# Nanobody changes at the surface of a TetR-like domain

The target was a TetR-like C-terminal domain-containing protein from Catenibacterium.

Target sequence: MRLLYKIKKDQVYIMNVFHSLNQEEFQDYLSPMIHGLLKMKIEEETQEISIKESDKEFIARFYSYCIVGLLIDWIKDDMKESPELLSDKMSEIMDGCIHRALKRFEIHQN

Starting nanobody, numbered sequentially like the target: EVQLVESGGGVVQPGGSLRLSCVASRILNPLVVMAWYRQTPGNQRDWLATIASPDLIRYADSVKGRFTVSRDNAKNTVYLQMNSLRPEDTALYYCRDETYDYWGQGTLVTVSS

The predicted pose of the binder on its target:
Amino acid sequence: MRLLYKIKKDQVYIMNVFHSLNQEEFQDYLSPMIHGLLKMKIEEETQEISIKESDKEFIARFYSYCIVGLLIDWIKDDMKESPELLSDKMSEIMDGCIHRALKRFEIHQN
Amino acid sequence: EVQLVESGGGVVQPGGSLRLSCVASRILNPLVVMAWYRQTPGNQRDWLATIASPDLIRYADSVKGRFTVSRDNAKNTVYLQMNSLRPEDTALYYCRDETYDYWGQGTLVTVSS
């Protein structure tokens, strides 16, 4: 969404970090930021759902690996694909999947 | 290491306003995602708002239209402006760094006549 567009706006900074780090170091730089954004989406979607905090964190981590991998591939390809197209694909895949995952972890009190 | 310190809590009448501040000990990265939560005794912390950038802000439905989050990167501070306060807004309010998983100690807000 607009977040990938903001990341593209900072492209020079991100490419400088990418070139100065090995791949593992770059993943450690990028993953926490993606996790924060996923937590925002999850919190917005779970306001009416009783779900453990640890499960929210796990779901955020689960999907962060997918996003980070795709972003690393995109950066390795000199960001040739448009940020808008990449963001649209990720959003379409994730919106249904994240909601379904949250419903599976919902707590039903009895 | 980053420390987050909330301030601005206090006692206010229903319908009143308060502005909370969260100051980080160091400026880290403009991409850091910051959030506000609140908690009543015996309950899990409730998410209120998240700010990732000036153009990317989300609010819980329970506070949308009444609360506004903002960020001053030059002062390394995140704000929560709370208007039209209600007794059910009484809680301990926390800021959180969602990117690096740091919590503040909390600031108490009491809404009572």

Nothing here was measured: the structures were predicted, and the effect of each change was inferred from how the prediction scored the interface.

## Around target P32 and M40

The first variant changed the nanobody by L31N in CDR1 and T99N in CDR3, and was predicted to strengthen binding. Both original residues had rested against target M33. N31 only grazed it, while N99 kept to target P32. Nanobody D101 gained a hydrogen bond to target H35, which may have helped, but neither change could be credited alone. This variant became the template.

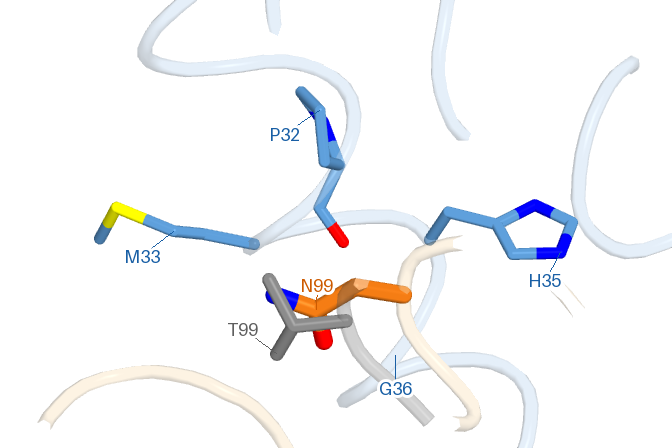
T99N near target P32, M33, H35 and G36, with the old side chain gray, the new one orange and target residues blue. Dashes in these pictures mark polar contacts in a single prediction; the discussion ignores those that don't recur across predictions.

R58G in CDR2 with Y100A in CDR3 was predicted to be tolerated, without gain, and the template stayed. Glycine gave up a salt bridge to target E44 and most contact with M40, and alanine no longer reached target P32. Nanobody D55 and L56 picked up contacts with target R2, perhaps in compensation.

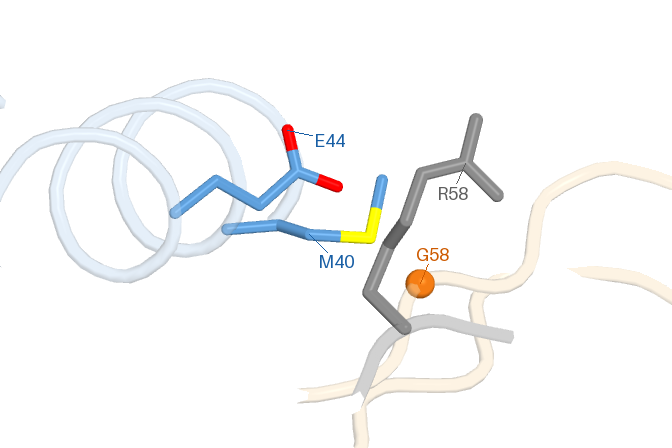
R58G beside target M40 and E44.

With L28I in CDR1 and E98L in CDR3, the modelled interaction was about the same, so neither was kept. Position 28 had no steady contact either way. L98 lost the salt bridge to target K39 but still lay against it, and its backbone hydrogen-bonded to target H35. That salt bridge thus appeared replaceable.

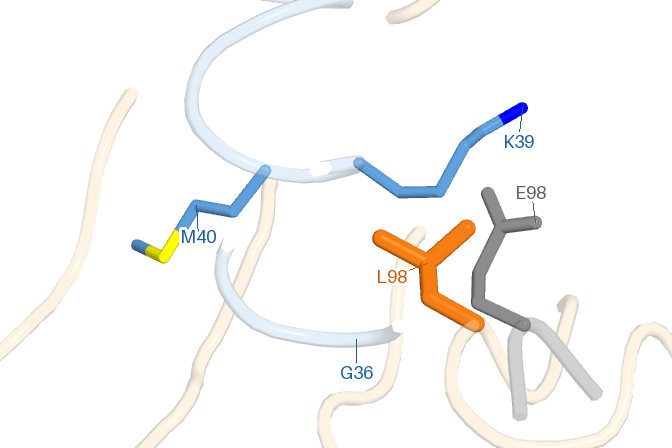
E98L near target G36, K39 and M40.

N29E in CDR1 and N99S in CDR3 also left the score about level, and were dropped. Position 29 lost only a faint contact with target Y29. Serine stayed against target P32 and added a hydrogen bond to its backbone, suggesting that either small polar residue suited position 99.

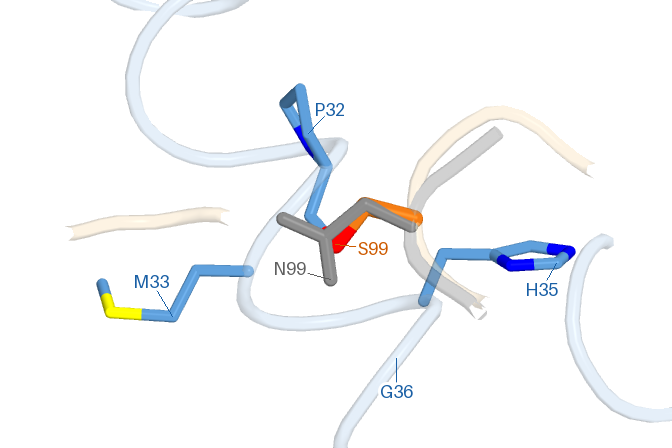
N99S near target P32, M33, H35 and G36.

## From the target's N-terminal helix to its central surface

P30K in CDR1, with S53D and R58A in CDR2, was predicted to be advantageous. Positions 30 and 53 had lacked steady contacts. Now K30 formed a salt bridge with target D10, D53 formed one with target K6, and the unchanged D55 paired with target K9. A58 lost the bridge to target E44 but still touched it and M40. Charge pairing along the N-terminal helix plausibly explained the gain, and all three changes entered the template.

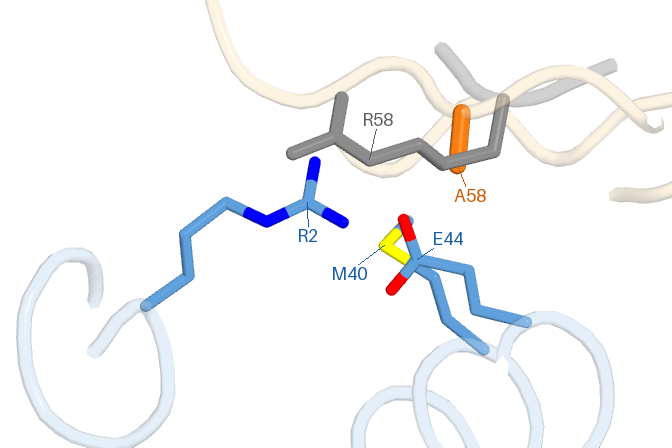
R58A with target R2, M40 and E44.

N31F and V33W in CDR1, with N99W and D101H in CDR3, were predicted to weaken binding greatly. The aromatic rings touched more of the target, W33 adding M40 and W99 adding S31 and H35, while H101 traded a hydrogen bond to target H35 for one to E57. However, the salt bridges to target D10 and K9 disappeared. Central bulk may have displaced the other loops.

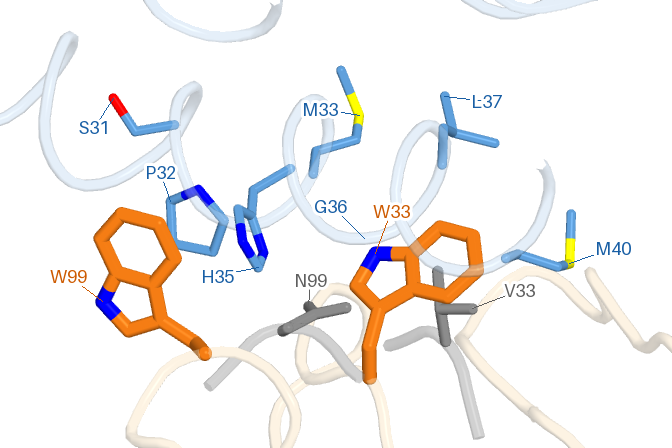
V33W and N99W among target S31, P32, M33, H35, G36, L37 and M40.

V33I with T50Y in CDR2 was far inferior by the score. I33 added target M40 to valine's contacts with G36 and L37. Y50 kept threonine's contact with M40 and hydrogen-bonded to target E44. Yet nanobody Y37 lost its hydrogen bond to target K39, and D55 its bridge to K9. Two larger side chains may have crowded M40.

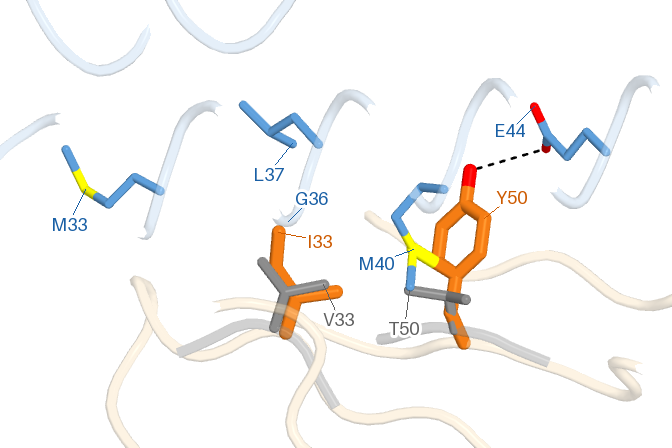
V33I and T50Y around target M33, G36, L37, M40 and E44.

The modelled interaction got weaker with N31M, V33Y, D55H and D101Y. Y33 added a hydrogen bond to the backbone of target M33, and Y101 kept aspartate's contacts with target H35 and E57. But M31 lost hold of target M33, and H55, lacking a negative charge, made no bridge to target K9. These losses may have outweighed the new bond.

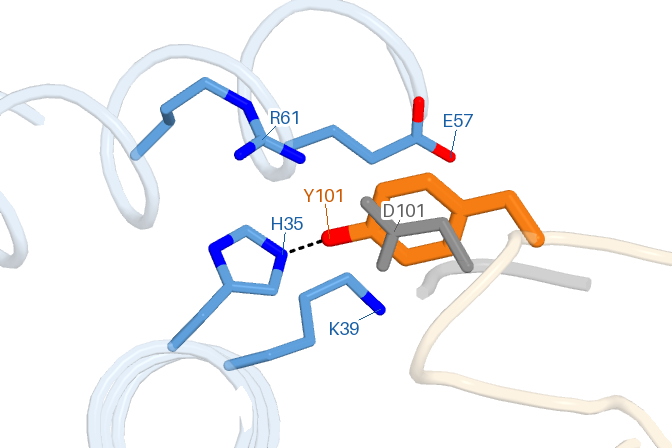
D101Y near target H35, K39, E57 and R61.

K30E and N31L, both in CDR1, were predicted to be damaging. L31 kept asparagine's contact with target M33 and added Y29, but E30 lost all of lysine's contacts. An acid near target D10 would be expected to meet repulsion, although the leucine's share of the loss remained unknown.

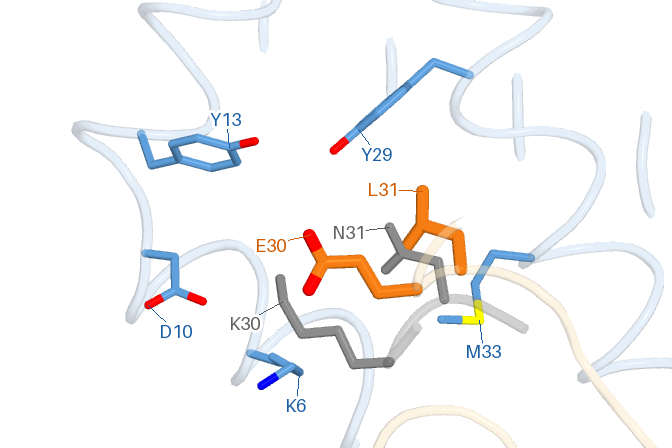
N31L and K30E near target K6, D10, Y13, Y29 and M33.

A variant carrying D53M and I57V in CDR2, plus N99S and D101L, was inferior by the score. Methionine could not keep the salt bridge to target K6, V57 lost a backbone hydrogen bond to target R2, and leucine could not hydrogen-bond to target H35. S99 again bonded to the backbone of target P32. Since N99S had been tolerated earlier, the other changes were likelier causes.

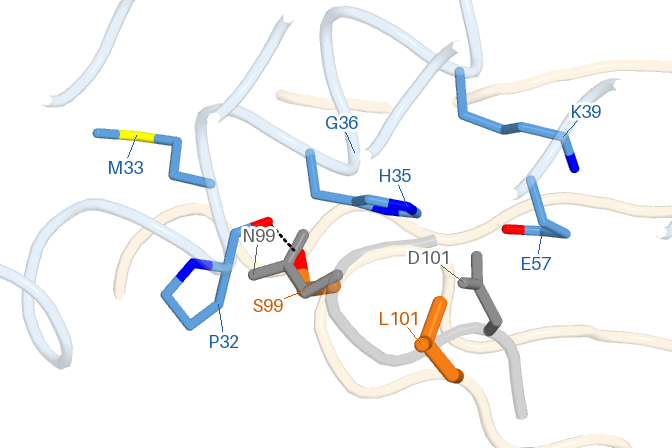
D101L and N99S near target P32, M33, H35, G36, K39 and E57.

K30E with E98R was predicted to weaken binding severely. The model could not place this nanobody reliably, so its contacts were unknown. Both changes reversed a charge in a salt bridge, and in the template's arrangement would have set an acid against target D10 and a base against target K39.

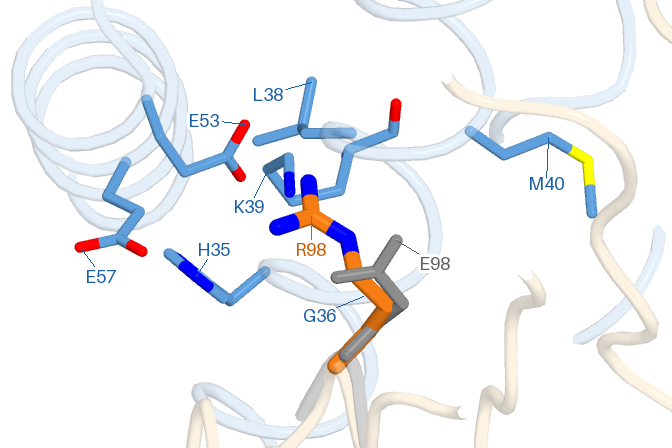
E98R laid onto the template's pose, near target H35, G36, K39, M40, E53 and E57.

## CDR2 and the target's N-terminal helix

With K30P, P54E, L56I and R96K, the modelled interaction got stronger. I56 in CDR2 added target Y5 and K6 to leucine's contacts with R2 and M40. E54 only brushed target K9, and K96 in CDR3 kept arginine's salt bridges to target E53 and E57. Restoring P30 gave up the bridge to target D10, which was evidently dispensable here. The wider packing of I56 was a plausible but unisolated cause, and all four changes were carried into the template.

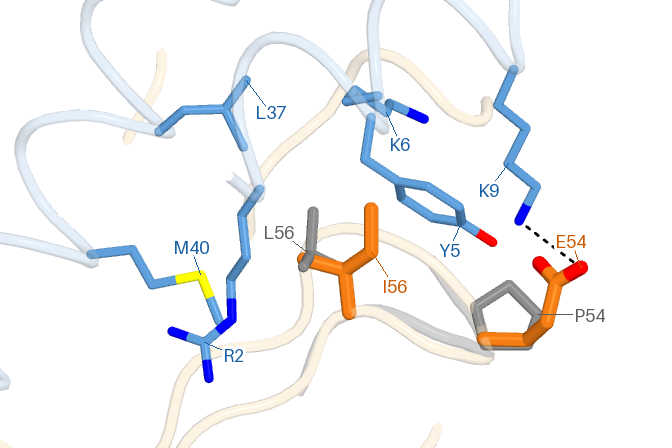
L56I and P54E near target R2, Y5, K6, K9, L37 and M40.

N31Y, D53L and I57F together were predicted to weaken binding. Y31 traded a hydrogen bond to target Y29 for one to D10, and F57 made no steady contact. L53 lay against target R2 and L3 instead of pairing with K6 and K9, and nanobody D55 lost target Y5 and K9. Hydrophobic contact apparently did not repay the lost charge pairs.

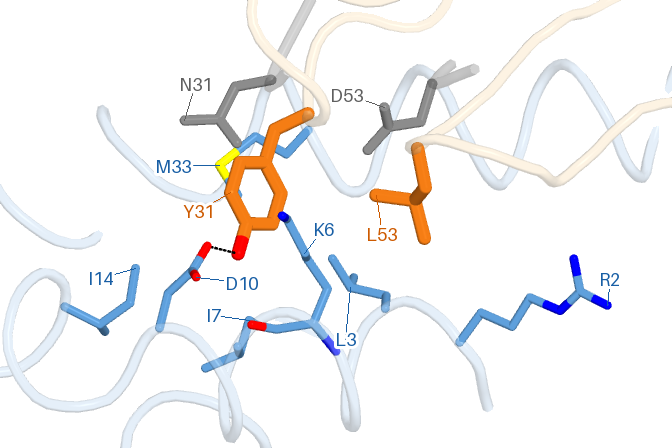
N31Y and D53L near target R2, L3, K6, D10 and M33.

## Target L37, K39 and the N-terminal lysines

V33N with E98Y was predicted to be very damaging. Polar N33 lost valine's hydrophobic contact with target L37. Y98 touched target G36 and K39 but made no salt bridge, and nanobody Y37 lost its hydrogen bond to K39. Because leucine had been tolerated at 98, lost charge alone seemed an insufficient explanation; the ring's bulk or the change at 33 may have mattered more.

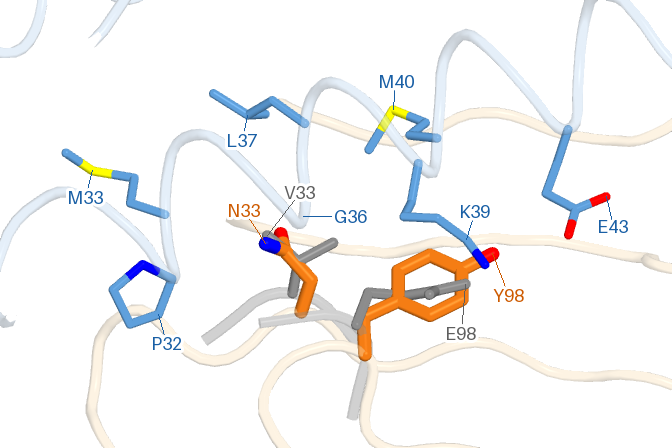
E98Y and V33N near target M33, G36, L37, K39 and M40.

The combination of V33I, A52N in CDR2, E98D and N99D scored far below the template. No dependable binding arrangement emerged, so contacts could not explain the result. V33 and A52 had both lain near target L37, where larger residues might not have fitted, but any of the four changes could have contributed.

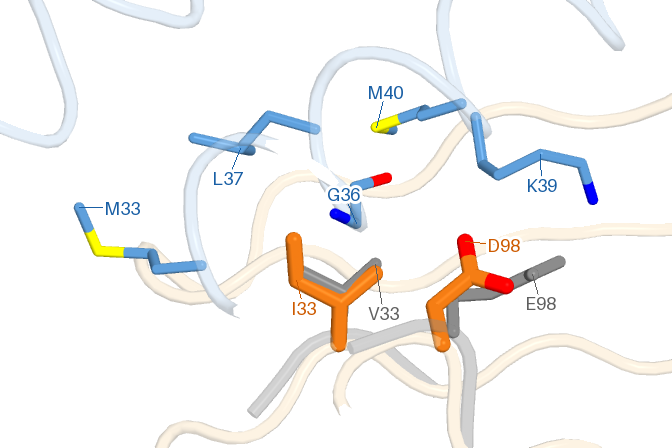
E98D and V33I laid onto the template's pose, near target M33, G36, L37, K39 and M40.

D53N and D55E made the modelled interaction weaker. Neutral N53 lost the salt bridges to target K6 and K9. E55 kept its charge but, one carbon longer, lost target Y5 and K9, and nanobody I56 slipped off Y5 and K6. Both charge and reach appeared to matter in this loop.

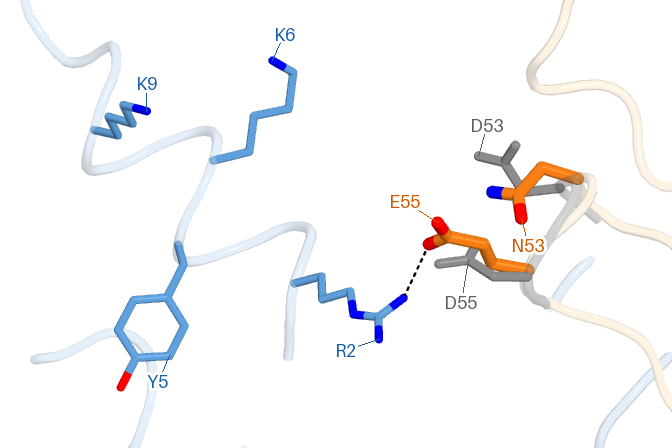
D55E and D53N near target R2, Y5, K6 and K9.

## The whole interface

The last template was the best design, far superior to the start by the score and with a confidently predicted interface. It carried L31N, S53D, P54E, L56I, R58A, R96K and T99N.

Final nanobody: EVQLVESGGGVVQPGGSLRLSCVASRILNPNVVMAWYRQTPGNQRDWLATIADEDIIAYADSVKGRFTVSRDNAKNTVYLQMNSLRPEDTALYYCKDENYDYWGQGTLVTVSS

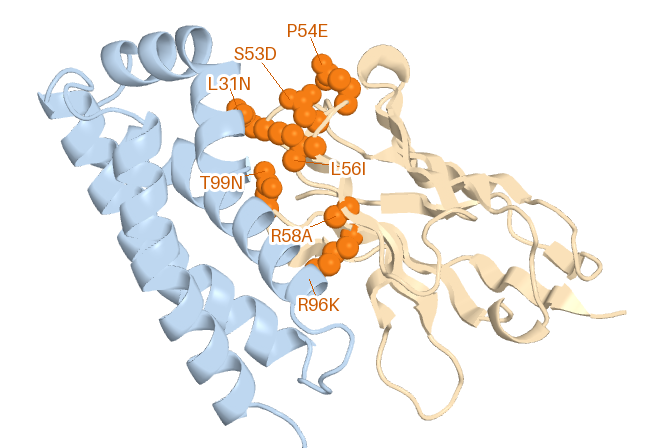
The final complex, with the target pale blue, the nanobody pale orange and side chains that differ from the start as orange spheres.

The predictions favored aspartates at nanobody positions 53 and 55 facing target K6 and K9, with hydrophobic I56 lying across target R2, Y5, K6 and M40. In the centre they favored compact residues: V33 on target G36 and L37, T50 and A58 on M40, N31 by M33, and asparagine or serine at 99 by P32. In CDR3, a basic residue at 96 paired with target E53 and E57, glutamate or leucine at 98 met K39, and D101 hydrogen-bonded to H35. Framework Y37 and W47 covered target E43.

The predictions disfavored bulkier residues at 31, 33 and 50, replacement of the aspartates at 53, 55 and 101, and charges matching target D10 or K39 at positions 30 and 98. Every variant changed several residues, so these preferences were inferences from combinations.